Client: My target is the ATP-binding protein of a bacterial L-cystine transport system: MDYVLETKDIRKKINGKTILDGVSLSVKEGEVVVILGPSGSGKTTFLRTLNFLNPADSGTVNIAGTVVDSARHTKKSVLKLRRKTGMVFQNYNLFKNRTVIQNITDGLTVVRKIKKEEARNRAMELLERVNLTDKADSYPDQLSGGQQQRVGICRALALQPEVILFDEPTSALDPELVGGVLNVMRDVASTGITMIVVTHEIRFARDVADTVVYMEDGKIVESGSPKDVLDKPKNEKTIRFLRSLLNDYSEYYI

The starting design is this 94-residue minibinder: NDEIDKVFEEADEALEGMPGLKEAFKELKEELKELMKKAKKRGIDIKDLLDEFEERSEGFYDALDDGDLDEAAESLYDIMLFMIFGIMEEINSQ

Backbone model:
């Protein structure tokens, strides 16, 4: 079994509207998957079905051998599956009453039962990798958005997940801060951790992704290598989307 | 919310031998209560999140009934993350 994450026929309606309409995805260990799509395509909703933050109505999720049927999930099975994931949120979602280092160590002490001193040492190693050791005792409101997002990446990595999920990790950042976060994500990818990234950053997808998935209307329309999907798209929906992004990109820089 | 206070009272008693966890949960409870006040002040409806809290708390009580304090603590932490992240996302969408 080479796949660390598999979904089969993930379906979800919200307020009677179909948001996910049969999404099946297979991700190999160490694979970097980037999911592209327009607003309303279901890509964020799909990402959140994988760790059951927003459970699907039906379909199965298998992460590293823990299989959960979305229609008949239990709280215990969801907890076991969620332990295998880490998540990085668009709006950081750091605990404002906790210091930077506490935001990273809380999961280690609660979930892994690691003693406070060892948990601190591991958190400091993670902070060193993102150049934030000097902020360990600071609170989130003392950080830029880019710094907060790098702390969020440290928090997601701390539990050594089987899969790390990125939900639009740069979309809320001022443009000058985007590059720093993307560089950290490239570093994370280089360590061989399995990643699923919902983003609009085409250059990141081109440079780092093993697989690019284009979603529209709650379905996977096209998937393949960055070259196949970004340079040689076959589906008219994919072509139209990429043309729209290139036009927006050109206007932004002109 | 009486259910949130009830869950934390049970956790405080059950986890007395784990002072580091007890302190972390106290601070997470404080953060949750501050976020709920902020959401209420802004007119944000969090009823669906509170209903989900009640539903998820059953896992916490089940773990306590089984005598599995590690699972109970993990279940409570998961519930707290869900609530705090959920309210933060609602506030940020304003």

How does it sit?

Consultant: Every structure and binding effect we discuss is computed, not measured. The binder mainly uses helices 2 and 4. Its Leu28, Leu81, Ile84 and Phe85 gather around target Phe95, while its Leu21 and Tyr77 rest against target Val110. Binder Glu31 and Tyr77 hydrogen-bond to the target's backbone, and binder Glu27, Glu74, Asp78 and Glu89 form salt bridges with target Arg98, Arg83, Arg82 and Arg48, respectively.

Client: Each round mutates the parent, meaning the best design so far. What does E30D do?

Consultant: It scores level with the parent and is not kept. Glutamate and the shorter aspartate carry the same charge, and from this spot on helix 2 both only graze target Asn97.

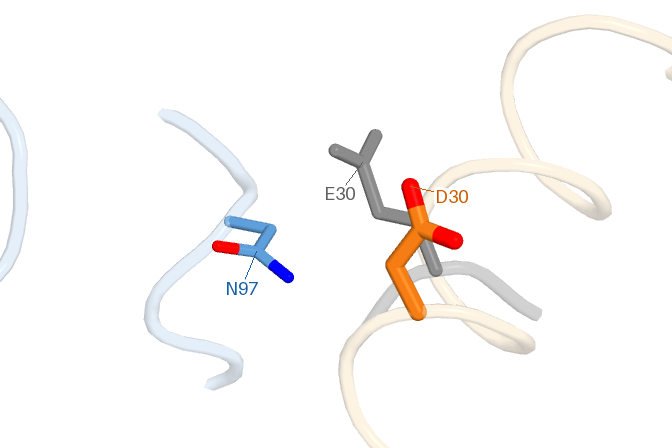
E30D beside target Asn97, with the old side chain in gray, the new one in orange and the target in blue. Each close-up shows one of several predicted models, with close polar atoms joined by dashes; only those that persist from model to model count as bonds in the text.

Client: What about A24S/I84V?

Consultant: Predicted binding is about the same, so the parent stays. On helix 2, serine keeps alanine's faint contact with target Arg98 but not with Asp106. On helix 4, valine still reaches target Phe95 despite having one carbon fewer than isoleucine.

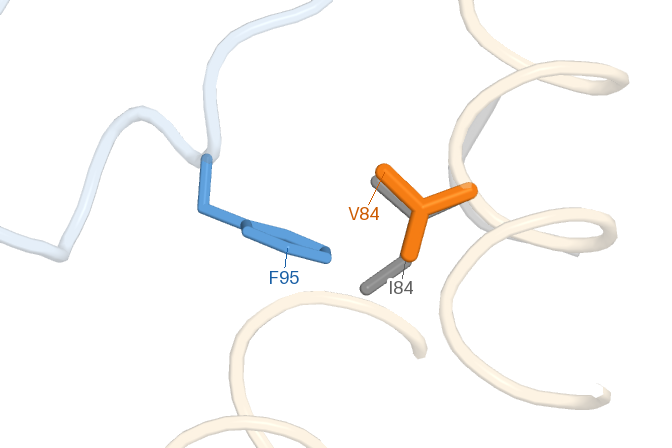
I84V with target Phe95.

Client: And E58D?

Consultant: Predicted affinity hardly moves, and the mutation is dropped. Binder Glu58, on helix 3, has no consistent partner in this parent, and aspartate merely brushes target Lys75.

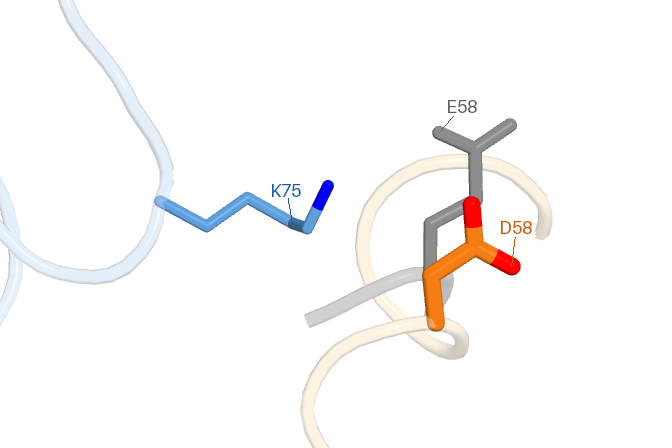
E58D with target Lys75.

Client: How does L21V fare?

Consultant: It is predicted to stabilize the complex and enters the parent. Leucine and valine both lie against target Val110 from helix 2. The smaller side chain may fit that hydrophobic spot more comfortably, but the contacts alone don't explain the gain.

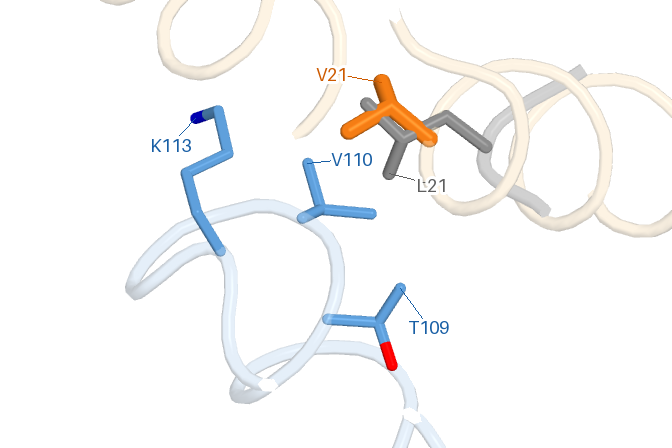
L21V with target Thr109, Val110 and Lys113.

Client: With Val21 in place, what does S75V do?

Consultant: Predicted affinity is higher, so it is carried forward too. This helix 4 position makes only glancing contact with target Leu79 either way, though a backbone hydrogen bond appears between binder Asp70 and target Lys113. Valine may suit a leucine neighbor better than polar serine does, but that is a tentative reading.

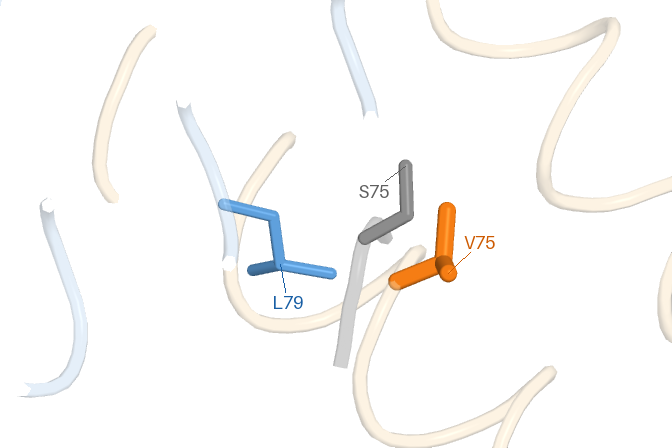
S75V with target Leu79.

Client: What happens with A24E?

Consultant: It scores below the parent and is discarded. Alanine only skims target Arg98 and Asp106. Glutamate forms a salt bridge with that arginine and presses against target Asp106, Thr109 and Val110, but this brings two negative charges together. Repulsion from Asp106 plausibly outweighs the added contacts.

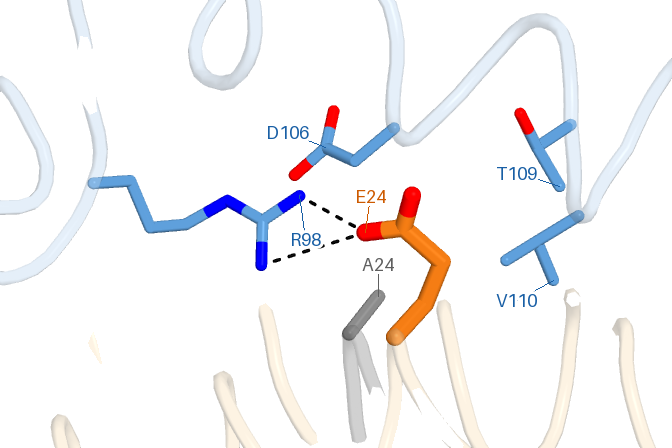
A24E with target Arg98, Asp106, Thr109 and Val110.

Client: And the pair V75L/F85V?

Consultant: Predicted binding is weaker, so neither is kept. Both are on helix 4. Leucine makes fuller contact with target Leu79, while valine at 85 holds target Phe89 and Asn93 but loses the ring's reach to Phe95 and Arg155. Binder Tyr77 also loses its hydrogen bond to the backbone of target Gly107. I suspect the missing ring, though this round cannot separate the mutations.

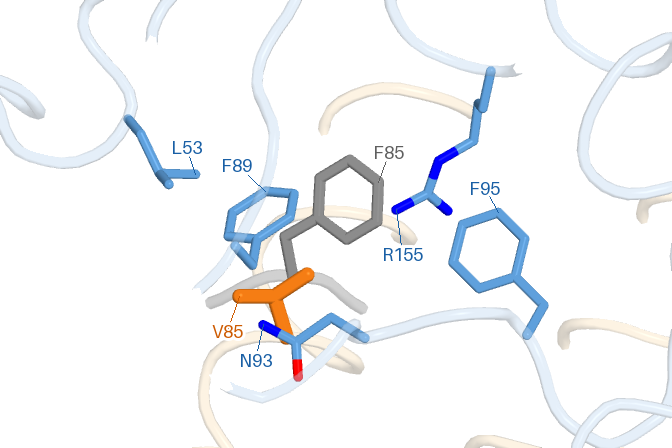
F85V with target Leu53, Phe89, Asn93, Phe95 and Arg155.

Client: What does G20E/E30K give?

Consultant: It scores above the parent and replaces it. Glycine at 20 has no regular partner, whereas glutamate lies against target Lys116. At 30, lysine stays at the fringe of target Asn97, as glutamate does. The new contact may help, as may replacing a flexible glycine in helix 2, but the credit belongs to the pair.

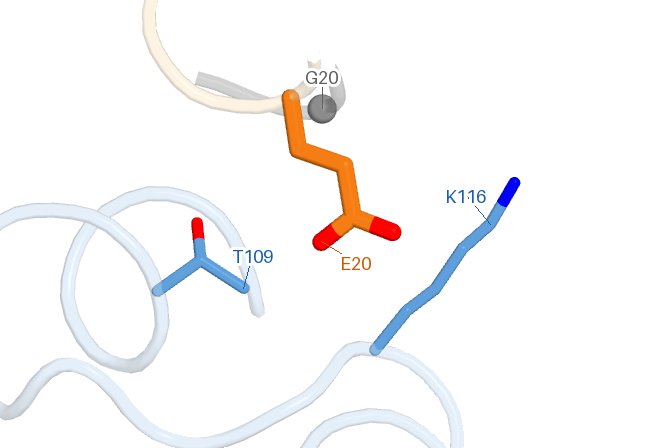
G20E with target Thr109 and Lys116.

Client: From there, K30A/F82L?

Consultant: There is no clear change in predicted affinity, and the parent stands. Alanine at 30 remains marginal to target Asn97. On helix 4, leucine settles against target Leu53 and Arg82, where phenylalanine only brushes them and Phe52. That closer fit brings the pair no net benefit.

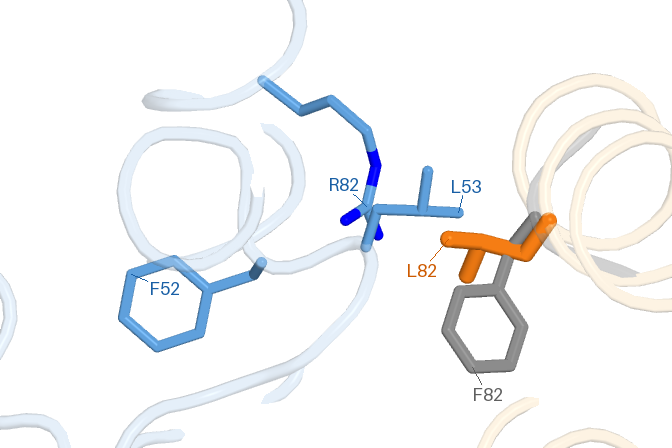
F82L with target Phe52, Leu53 and Arg82.

Client: How about E74V?

Consultant: It scores about even and is not adopted. Binder Glu74, on helix 4, touches target Leu79 and Val111 and forms a salt bridge with Arg83, while valine simply leans on that arginine. The bridge may be worth little overall, perhaps because pairing charges means shedding some of their water.

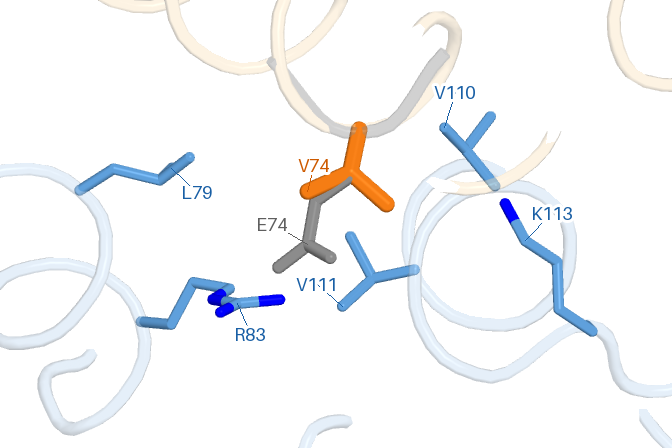
E74V with target Leu79, Arg83 and Val111.

Client: What is the effect of F85D?

Consultant: It is predicted to destabilize the complex, so binder Phe85 stays. Aspartate still meets target Phe89 and hydrogen-bonds to Asn93, but gives up Phe95 and Arg155. The hydrogen bond from binder Tyr77 to target Gly107 goes again too. As a lone mutation, this suggests that a small, charged group is a poor substitute for the ring's broad packing.

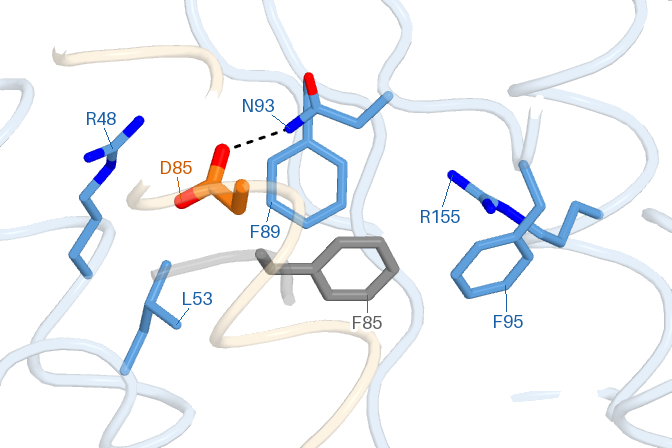
F85D with target Phe89, Asn93, Phe95 and Arg155.

Client: And L28P?

Consultant: Predicted affinity is far lower, and the parent is retained. Proline touches target Phe95 as leucine does, yet contacts vanish elsewhere, including binder Val21 with target Val110 and binder Tyr77 with target Val111. Proline lacks the backbone amide hydrogen that a helix relies on, so it probably distorts helix 2.

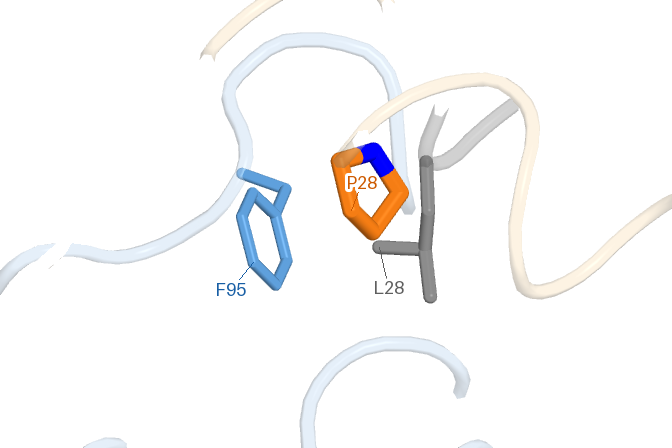
L28P with target Phe95.

Client: Where does N92F land?

Consultant: It scores roughly level with the parent and is left out. Both side chains reach target Asn91 from the end of helix 4, but phenylalanine cannot make asparagine's hydrogen bond to target Asn93. That bond appears dispensable.

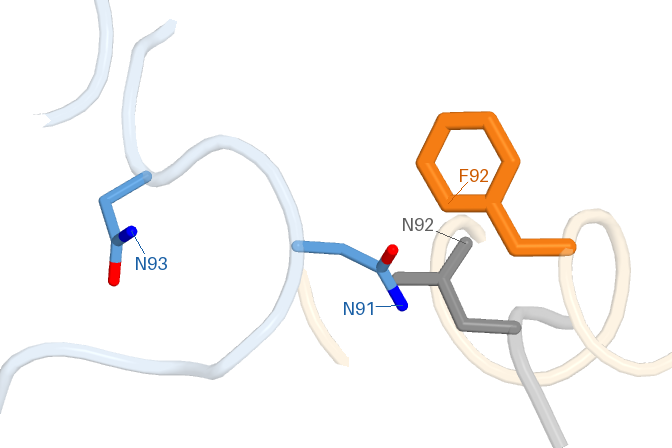
N92F with target Asn91 and Asn93.

Client: What about A24I?

Consultant: Predicted binding is stronger, making this the new parent. Where alanine hardly reaches the target, isoleucine nestles against target Asp106, Thr109 and Val110. Glutamate covers the same patch, so the likely advantage is filling it without a negative charge. The gain comes even though binder Glu20 loses contact with target Lys116.

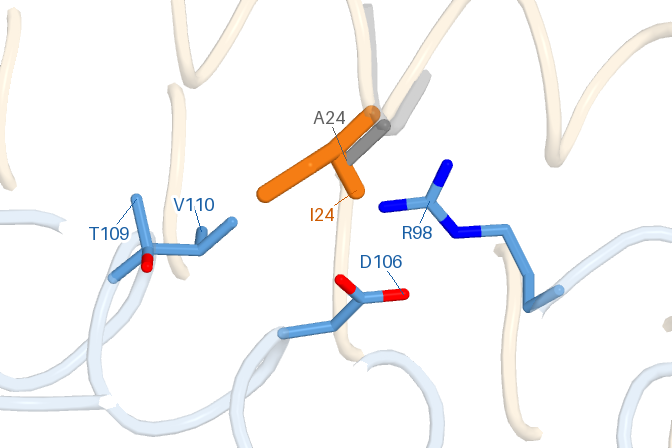
A24I with target Arg98, Asp106, Thr109 and Val110.

Client: On that parent, E27S?

Consultant: Predicted affinity is essentially unchanged, so the glutamate stays. In this parent, binder Glu27 on helix 2 rests against target Arg98 without a salt bridge, and serine manages that contact too.

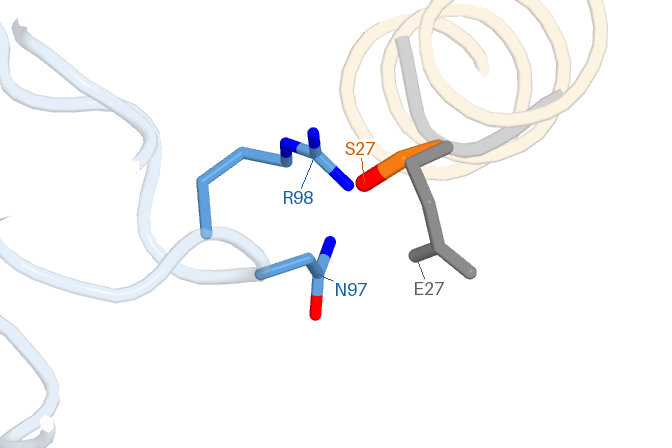
E27S with target Asn97 and Arg98.

Client: How does L28F/F85K compare?

Consultant: It scores much like the parent and is not carried forward. Phenylalanine at 28 keeps target Phe95 and adds Asp106. Lysine at 85 lies along target Leu53, Phe89 and Asn93, but loses Phe95 and Arg155 and approaches the similarly charged Arg48. Its long chain may partly stand in for the ring, or binder Phe28 may offset a loss; the pair leaves that open.

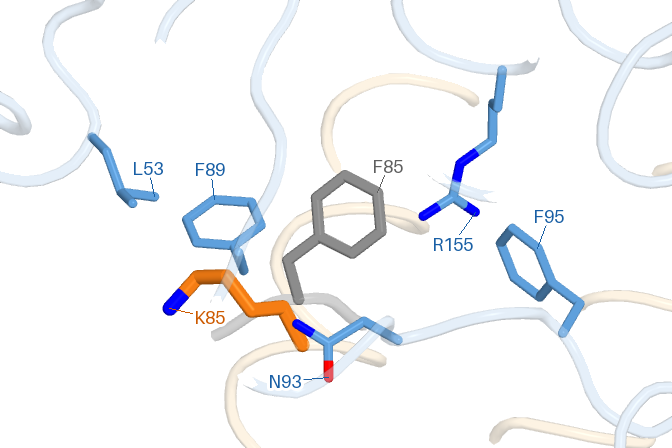
F85K with target Leu53, Phe89, Asn93, Phe95 and Arg155.

Client: And D62E?

Consultant: Predicted binding holds steady, and the parent is unchanged. Neither acidic side chain makes lasting contact with the target from this helix 3 position.

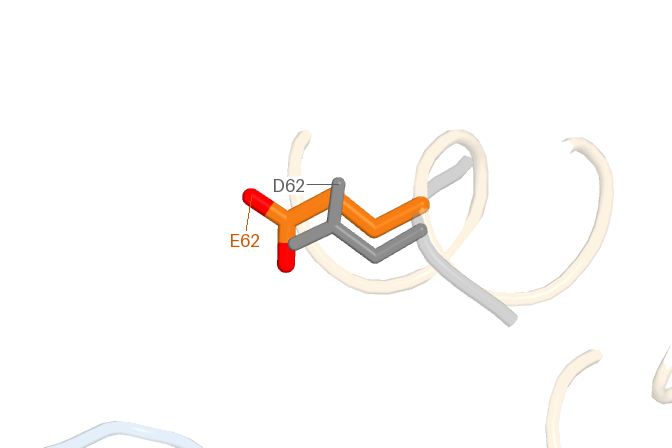
D62E, with no target residue near enough to draw.

Client: Which design comes out best overall?

Consultant: The one carrying G20E/L21V/A24I/E30K/S75V. It scores far above the start, and its interface is predicted with confidence. Its sequence is: NDEIDKVFEEADEALEGMPEVKEIFKELKKELKELMKKAKKRGIDIKDLLDEFEERSEGFYDALDDGDLDEAAEVLYDIMLFMIFGIMEEINSQ

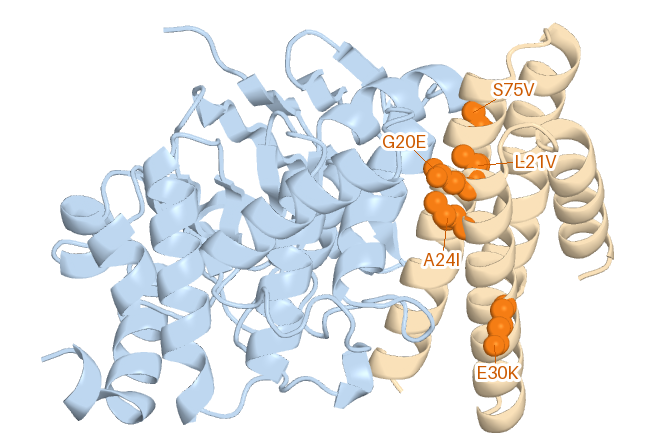
The final complex, with the target in pale blue, the binder in pale orange and side chains that differ from the start as orange spheres.

Client: So what does this target want from a binder?

Consultant: The predictions favor hydrophobic cover for two patches. Target Phe95 is surrounded by binder Leu28, Leu81, Ile84 and Phe85, with the large ring at 85 also reaching target Phe89, Asn93 and Arg155. Around target Val110, they favor branched, nonpolar side chains, valine at binder position 21 and isoleucine at 24, alongside Tyr77. Valine is also preferred to serine at 75, and binder Glu20 and Lys30 are favored as a pair.

Polar contacts complete the modeled interface. Binder Glu31 and Tyr77 hydrogen-bond to the target's backbone, and binder Asp78 and Glu89 pair with target arginines, though no mutation tests these four. Binder positions 27, 58, 62, 74 and 92 each tolerate the substitution tried, so a salt bridge or hydrogen bond is not automatically important.

The predictions argue against a negative charge at binder position 24 next to target Asp106, against aspartate and probably other small residues at 85, and most strongly against proline at 28 within helix 2.